# A nanobody against a halobacterial output domain

Our starting design is a nanobody that sits against a halobacterial output domain-containing protein from Halobacteriales, making most of its contacts through CDR3.

The target sequence: MSISTDLIYRLAEKTSKDPSDLPPLADVVDPTVLERVVESADDSVDLDFRYLDHEVTVSGDGTVRVNERHE

The starting nanobody: QVKLEESGGGSVQTGGSLRLTCAASGRTFSLYAMGWFRQAPGKEREFVSGINKNGRNTGYADSVKGRFTISRDNAKNTVDLQMNSLKPEDTAIYYCAAARFYSVGWEFSSNAYWGQGTQVTVSS

Co-folded model of the target and the binder:
Amino acid sequence: MSISTDLIYRLAEKTSKDPSDLPPLADVVDPTVLERVVESADDSVDLDFRYLDHEVTVSGDGTVRVNERHE
Amino acid sequence: QVKLEESGGGSVQTGGSLRLTCAASGRTFSLYAMGWFRQAPGKEREFVSGINKNGRNTGYADSVKGRFTISRDNAKNTVDLQMNSLKPEDTAIYYCAAARFYSVGWEFSSNAYWGQGTQVTVSS
Repeated sequence: MSISTDLIYRLAEKTSKDPSDLPPLADVVDPTVLERVVESADDSVDLDFRYLDHEVTVSGDGTVRVNERHE
Repeated sequence: QVKLEESGGGSVQTGGSLRLTCAASGRTFSLYAMGWFRQAPGKEREFVSGINKNGRNTGYADSVKGRFTISRDNAKNTVDLQMNSLKPEDTAIYYCAAARFYSVGWEFSSNAYWGQGTQVTVSS
């Protein structure tokens, strides 16, 4: 049900961490903004944020990209 | 919650066709990317085909390109896989999956919803 819960699971996989060890998404991204982007289903809309040592991009179509932070 | 039920499996001869249907129950089917995966005995589950929320982006494993076609109908809450030119190597249990989030390459998150699977058997 929760969009944030679904995203945490994906981030845990991409960062090789247990989901219970990840900090709350609300600390790094507004849950209302996340919901609007994902519900848009618009693959030209991206949400970028920092999470731990990574840069995360979530697209409106549900694609998640996780890259190590540089610079 | 989303519940997924596959249908359309069965036995066919090499060169035959089958159409698999995944029926979803739940309120927000259009918010999920959908995919078909398969698992043959003794092998790991592998990606077959995927389709994004609005149907504009589709993907196929190399082994099925040109033979299989994925489509979705958000009004009927269904995803279909038309399988043509079937080969014995296509024999597997086929699973439908739904996920809000996935990576490039159609890697669905581990908390995706999965159907129970439908058997496809292709005899030579």

Numbering runs sequentially along each chain, not by an antibody scheme. CDR3 lies between the target's first helix, around Asp6, Arg10 and Glu13, and a strand carrying Gly62 and Val64. CDR2 meets the target's loops near Asp43 and Asp61, and CDR1 touches its Glu39.

All the structures and binding outcomes here are computed, and none has been measured. Every mutation is in the nanobody, and each mutant is built on the running best and compared with it.

## CDR2 and the span of CDR3

We begin with arginine in place of Lys53, phenylalanine in place of Ser109 and threonine in place of Asn111. Lys53 hydrogen-bonds to the target's backbone at Val38 and Gly60, Ser109 rests on its Arg10, and Asn111 bonds to its Asp6. The prediction: binding deteriorates versus the running best. No reliable pose emerges, so we cannot single out a cause.

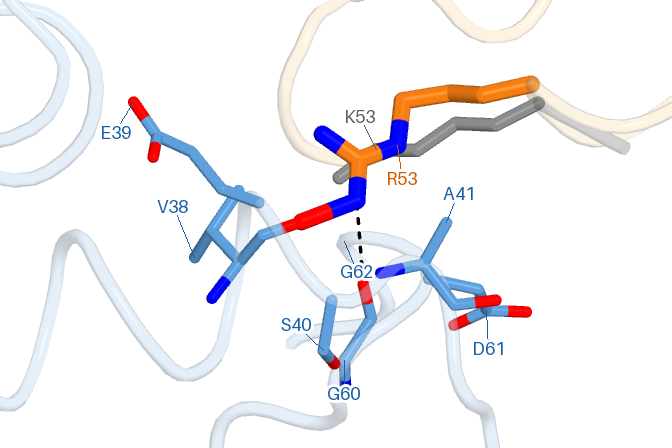
Arginine in place of Lys53 near target Val38, Ala41, Gly60 and Asp61, with the old side chain gray, the new one orange and the target's residues blue. The close-ups each come from a single predicted structure, whose polar contacts are dashed; the text follows the consensus of the predictions, so the two can differ.

Next come histidine in place of Phe101, phenylalanine in place of Tyr102 and glutamine in place of Ser103. Phe101 nestles among the target's Ile3, Leu7, Val38, Val58 and Val64, Tyr102 pairs with its strand, and Ser103 bonds to its Arg10. Owing to these mutations, the modelled complex weakens sharply. The pose is uncertain, though a polar ring would plausibly suit that hydrophobic pocket poorly.

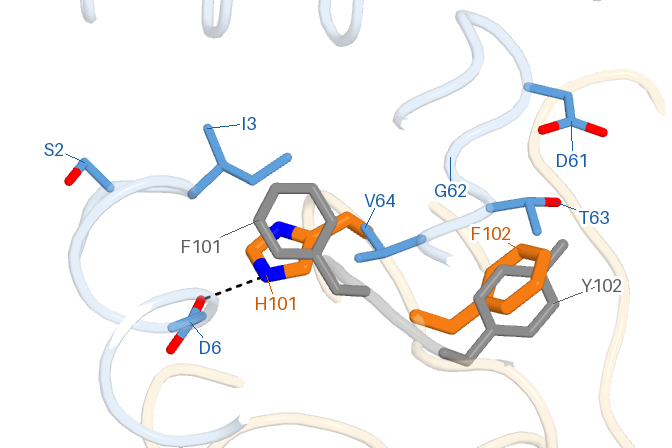
Histidine in place of Phe101 and phenylalanine in place of Tyr102, with target Ile3, Asp6, Asp61 and Val64.

Now take tyrosine in place of Phe101, in that same pocket, with lysine in place of Ser110, which hydrogen-bonds to the target's Glu13. Under this pair, predicted affinity goes down. We get no dependable structure. Burying a hydroxyl may be costly, but the lysine could also contribute.

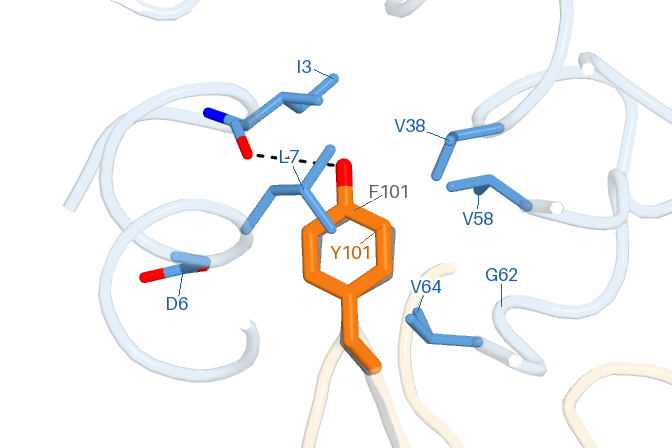
Tyrosine in place of Phe101, among target Ile3, Leu7, Val38, Val58 and Val64.

Here is leucine in place of Tyr102, which bonds to the target's Asp61 and pairs backbone to backbone with its Gly62 and Val64. The model predicts essentially unaltered binding. Leucine gives up the Asp61 bond, leans on the target's Thr63 and keeps the pairing, suggesting that the main chain does much of the work.

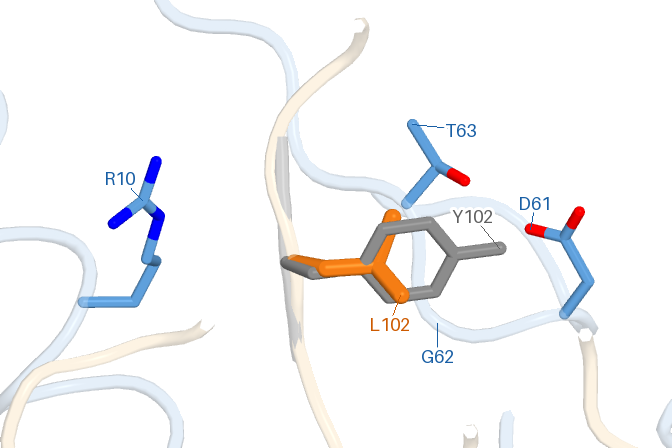
Leucine in place of Tyr102, beside target Asp61, Gly62 and Thr63.

## Along the first helix

We put aspartate in place of Ser109, beside the target's Arg10, and phenylalanine in place of Asn111, which touches its Asp6 and Tyr9. In simulations, this mutant is predicted to bind less favorably than the running best. Its pose is unresolved, though we know phenylalanine cannot supply asparagine's side-chain hydrogen bond.

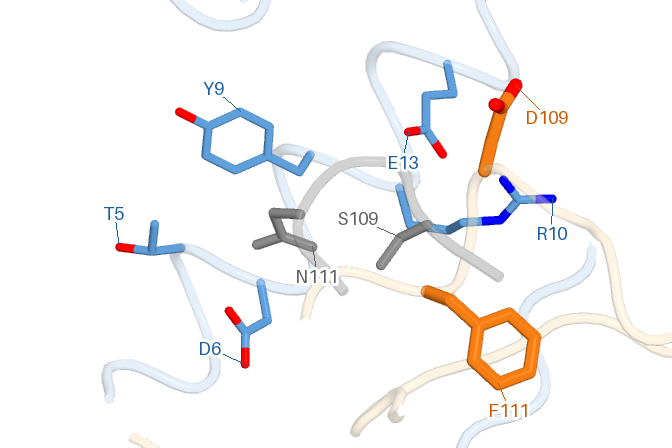
Aspartate in place of Ser109 and phenylalanine in place of Asn111, laid onto the earlier pose near target Asp6, Tyr9, Arg10 and Glu13.

What about aspartate in place of Ser109 alone, against the target's Arg10? What it does, basically, is leave predicted binding as it was. It packs against Arg10 but also approaches the target's like-charged Glu13, and the nanobody's Asn111 loses its Asp6 bond, so gains and costs may cancel. This points toward Phe111 as the previous mutant's problem.

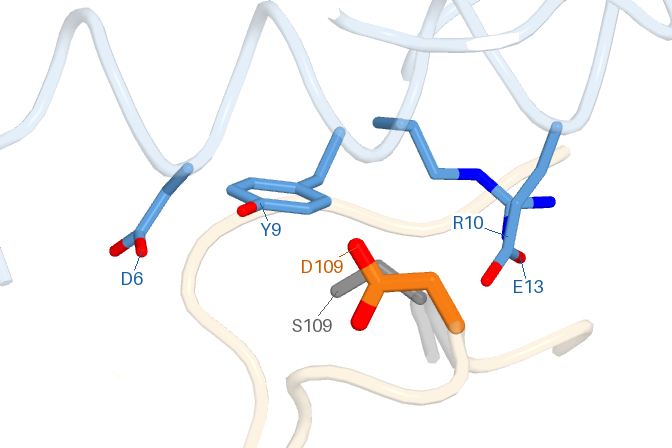
Aspartate in place of Ser109, near target Arg10 and Glu13.

Now we try leucine in place of Arg100, threonine in place of Ser103 and glycine in place of Ser109. Arg100 forms a salt bridge with the target's Asp6 and bonds to its Met1 backbone, while both serines contact its Arg10. The computed result: binding improves, and this becomes the running best.

Leu100 packs against the target's Ile3 and Asp6 without those polar bonds. Thr103 keeps the Arg10 bond and adds packing on the target's Lys14 and Val64, while Gly109 only grazes the helix. The nanobody's Glu107 also gains a salt bridge to Lys14. Closer nonpolar packing may outweigh the lost bonds, but the three mutations share the credit.

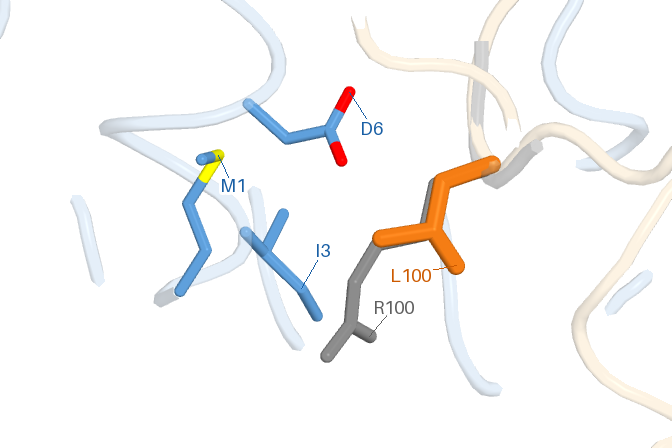
Leucine in place of Arg100, with target Met1, Ile3 and Asp6.

Then comes phenylalanine in place of Leu100, over the target's Ile3 and Asp6, with leucine in place of Phe108, which hardly reaches its Arg10. Owing to this pair, the predicted complex weakens. Both new residues keep their predecessors' contacts, but the nanobody's Thr103 comes off the target's Val64, perhaps because the loop shifts.

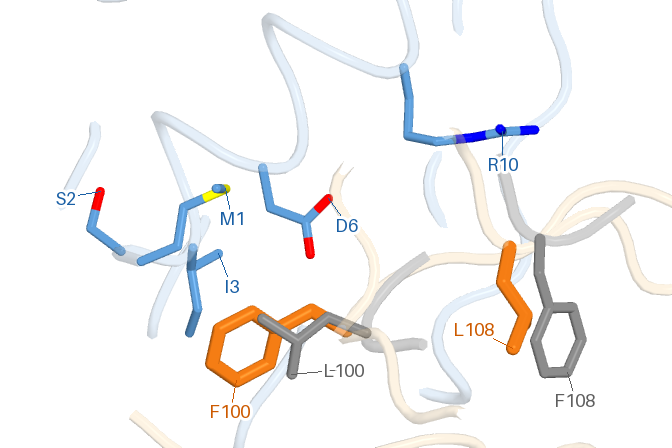
Phenylalanine in place of Leu100 and leucine in place of Phe108, with target Ile3, Asp6 and Arg10.

Consider aspartate in place of Phe108, the residue just brushing the target's Arg10. Under this mutation, predicted affinity goes down steeply, and no trustworthy pose remains. So slight a contact cannot explain that. The ring may instead support CDR3's own shape, which would also fit the leucine result.

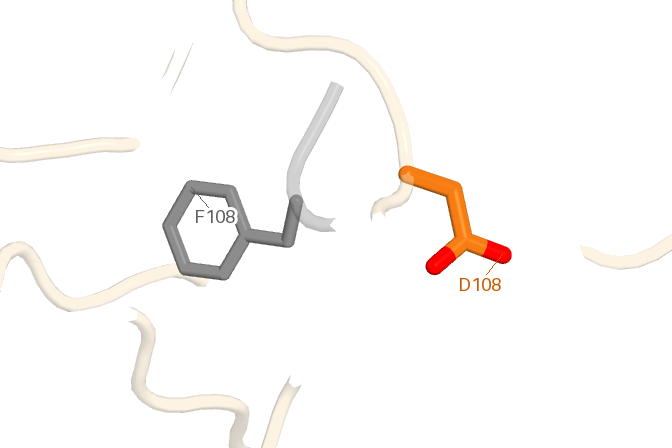
Aspartate in place of Phe108, laid onto the earlier pose, with no target residue close enough to draw.

## Around Asp61, Glu13 and the strand

In CDR2, we put tyrosine in place of Asn52, which hydrogen-bonds to the target's Asp61. The model predicts severely impaired binding. Tyr52 touches Asp61 without bonding to it, and the nanobody's Tyr102 loses its bonds to the target's Asp61 and Thr63, gaining one to the Asp61 backbone. The bulky ring probably disrupts a snug polar network.

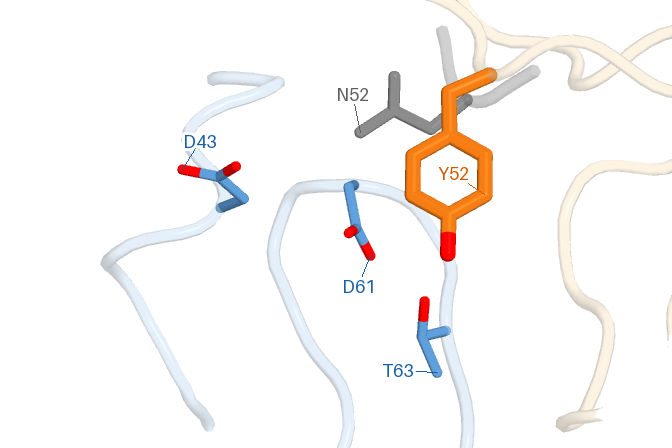
Tyrosine in place of Asn52, with target Asp43, Asp61 and Thr63.

Next is arginine in place of Ser110, which bonds to the target's Glu13 through both backbone and side chain. In simulations, this mutant is predicted to bind about as favorably as the running best. Arginine keeps the backbone bond and adds a salt bridge, but exposed ion pairs often barely repay the cost of displacing water.

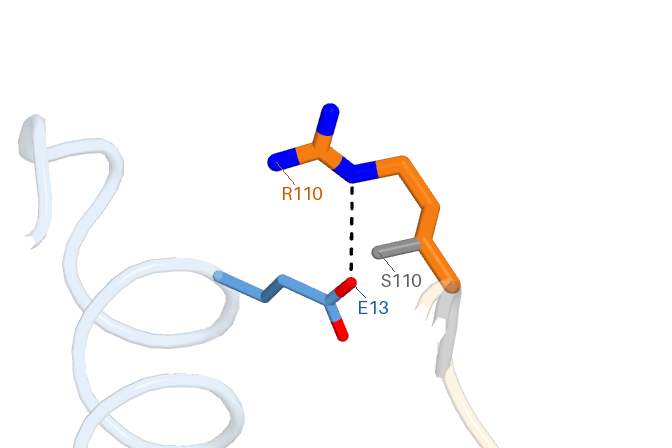
Arginine in place of Ser110, beside target Glu13.

We now combine tyrosine in place of Asn52, tyrosine in place of Phe101 and asparagine in place of Ser110. The originals meet the target's Asp61, hydrophobic pocket and Glu13, respectively. What this does is greatly reduce predicted binding, leaving no credible pose. Tyr52 alone was similarly damaging, so we learn little about the other two.

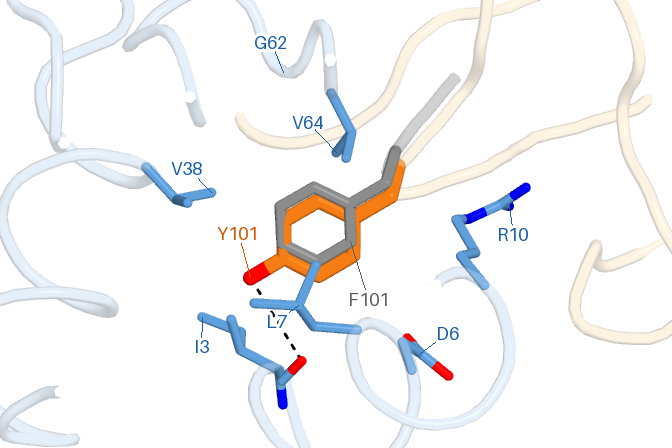
Tyrosine in place of Phe101, with target Ile3, Leu7, Val38 and Val64.

Take glutamate in place of Tyr102, which pairs with the target's strand and bonds to its Asp61 and Thr63. The prediction: binding deteriorates. The pairing and a Thr63 bond survive, and the nanobody's Val104 reaches the target's Arg65. But the new carboxylate sits near Asp61, so repulsion is the likely cost.

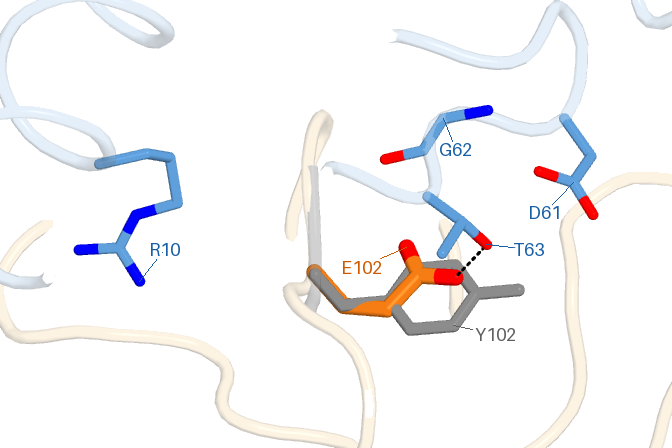
Glutamate in place of Tyr102, near target Asp61, Gly62 and Thr63.

We return to leucine in place of Tyr102, where the tyrosine now contacts the target's Thr63 as well as Asp61 and the strand backbone. Owing to this mutation, the modelled complex strengthens, giving a new running best. Leucine keeps only the backbone pairing with Gly62 and Val64. The nanobody's Val104 meets the target's Arg65, but it did so with glutamate too, so the contacts do not fully explain the gain. Since this mutation was neutral earlier, its value seems to depend on the surrounding loop.

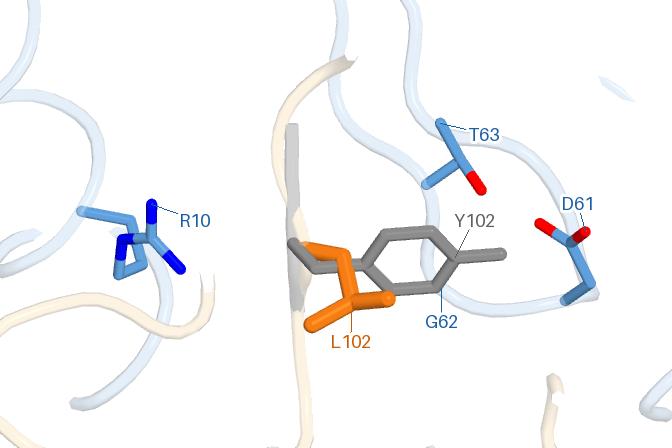
Leucine in place of Tyr102, with target Arg10, Asp61, Gly62 and Thr63.

## The helix's charged face and the pocket

Now we have aspartate in place of Glu107 and glycine in place of Ser110. Glu107 forms a salt bridge with the target's Lys14 and a backbone bond to its Arg10, and Ser110's backbone bonds to its Glu13. Under this pair, predicted affinity goes up, and we carry both forward. Asp107 bridges to both Arg10 and Lys14, and Gly110 keeps the backbone bond, although the Val104 contact goes. The shorter acid may fit better between the two positive charges, but neither mutation is tested alone.

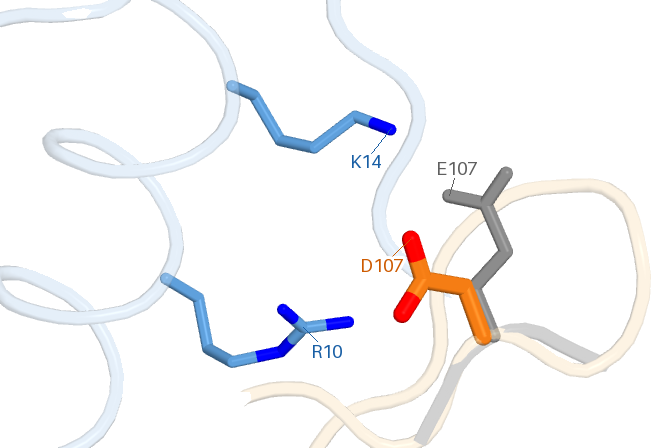
Aspartate in place of Glu107, with target Arg10 and Lys14.

The next mutant has phenylalanine in place of Leu31, histidine in place of Arg56 and histidine in place of Gly110. Leu31 rests on the target's Glu39, Arg56 forms a salt bridge with its Asp43, and Gly110 bonds to its Glu13. The model predicts heavily impaired binding. Phe31 and His110 keep their partners, but His56 scarcely reaches Asp43, making the lost salt bridge our leading suspect.

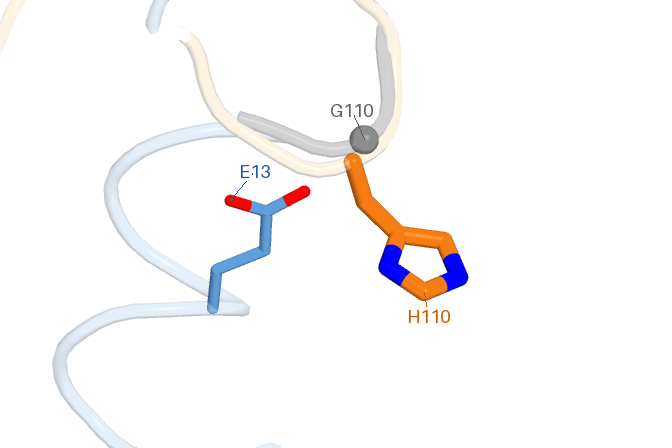
Histidine in place of Gly110, beside target Glu13.

Then we try tyrosine in place of Leu102 and arginine in place of Gly110, positions whose backbones hold the target's strand and Glu13. In simulations, this mutant is predicted to bind less favorably than the running best. Tyrosine regains contacts with the target's Thr63 and arginine packs on Glu13, yet the nanobody's Phe101 loses a backbone bond to the target's Arg10. The result fits the preference for leucine seen in this loop, though arginine may contribute.

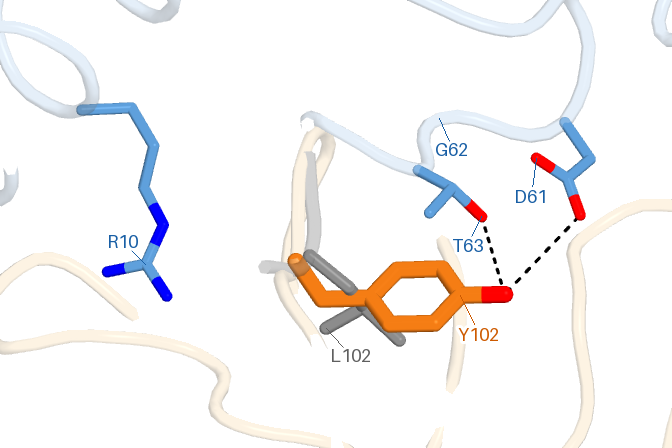
Tyrosine in place of Leu102, with target Arg10, Asp61, Gly62 and Thr63.

Here is leucine in place of the pocket-filling Phe101, with glutamine in place of Asn111, which bonds to the target's Asp6. What the pair does is reduce predicted binding. Leu101 no longer reaches the target's Ile3 or Val58, and Gln111 trades the Asp6 bond for packing on its Met1 and Tyr9. An underfilled pocket and the missing bond could each be responsible.

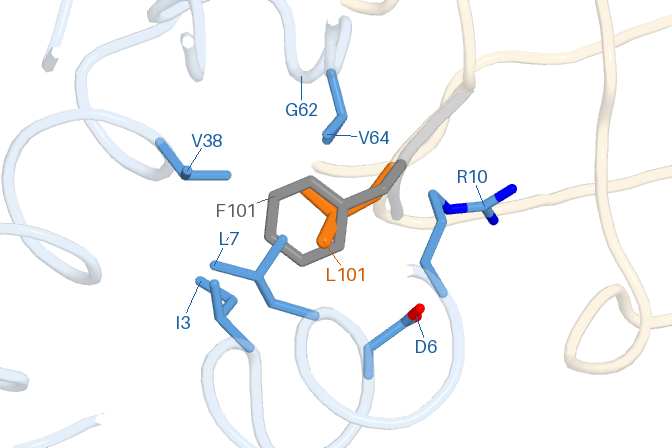
Leucine in place of Phe101, among target Ile3, Leu7, Val38 and Val64.

We also try tyrosine in place of Leu100, which lies on the target's Ile3 and Asp6, and serine in place of Thr103, which contacts its Arg10, Lys14 and Val64. The computed result: binding deteriorates dramatically. Tyr100 leaves Asp6 for the target's Val38, and Ser103 only skims threonine's partners. The ring may displace the loop while the missing methyl loosens its packing.

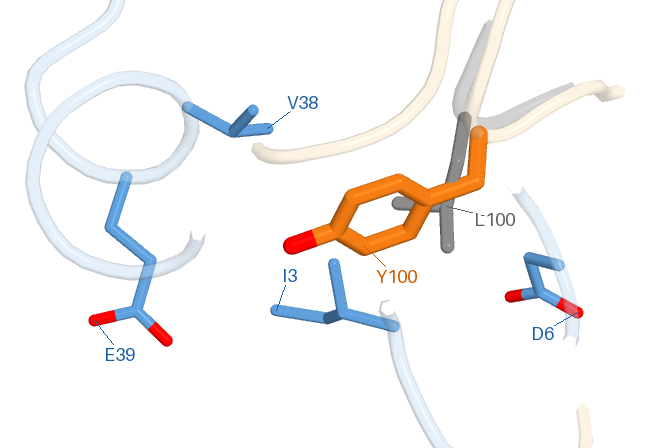
Tyrosine in place of Leu100, with target Ile3, Asp6 and Val38.

## What this target wants

The best design overall carries Leu100, Leu102, Thr103, Asp107, Gly109 and Gly110. It is predicted to bind far better than the start, with moderate confidence in the modelled interface.

Its sequence: QVKLEESGGGSVQTGGSLRLTCAASGRTFSLYAMGWFRQAPGKEREFVSGINKNGRNTGYADSVKGRFTISRDNAKNTVDLQMNSLKPEDTAIYYCAAALFLTVGWDFGGNAYWGQGTQVTVSS

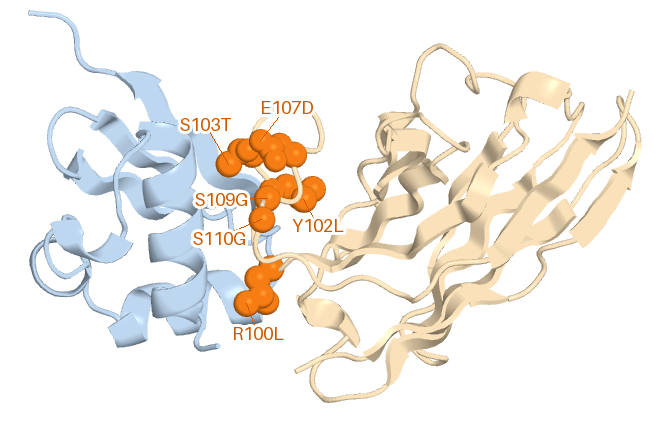
The whole final complex, with the target pale blue, the nanobody pale orange and side chains that differ from the start as orange spheres.

The predictions favor phenylalanine at nanobody position 101, filling the pocket between the target's helices and strand. Every replacement fared worse, though always alongside other mutations. Around it, they favor moderate sizes: leucine at 100, leucine at 102 with its backbone paired to the strand, and threonine at 103.

Facing the target's first helix, they favor aspartate at 107 for Arg10 and Lys14, and asparagine at 111 for Asp6. Glycine suffices at 109 and 110. In CDR2, they favor keeping Asn52 for the target's Asp61, Lys53 for its backbone and Arg56 for its Asp43.

The clearest things to avoid, on these predictions, are a bulky ring at nanobody position 52, an acid at 102, and an acid in place of Phe108, which seems to matter despite hardly touching the target. Rings at 100 also look unfavorable, though they were tried only in combination.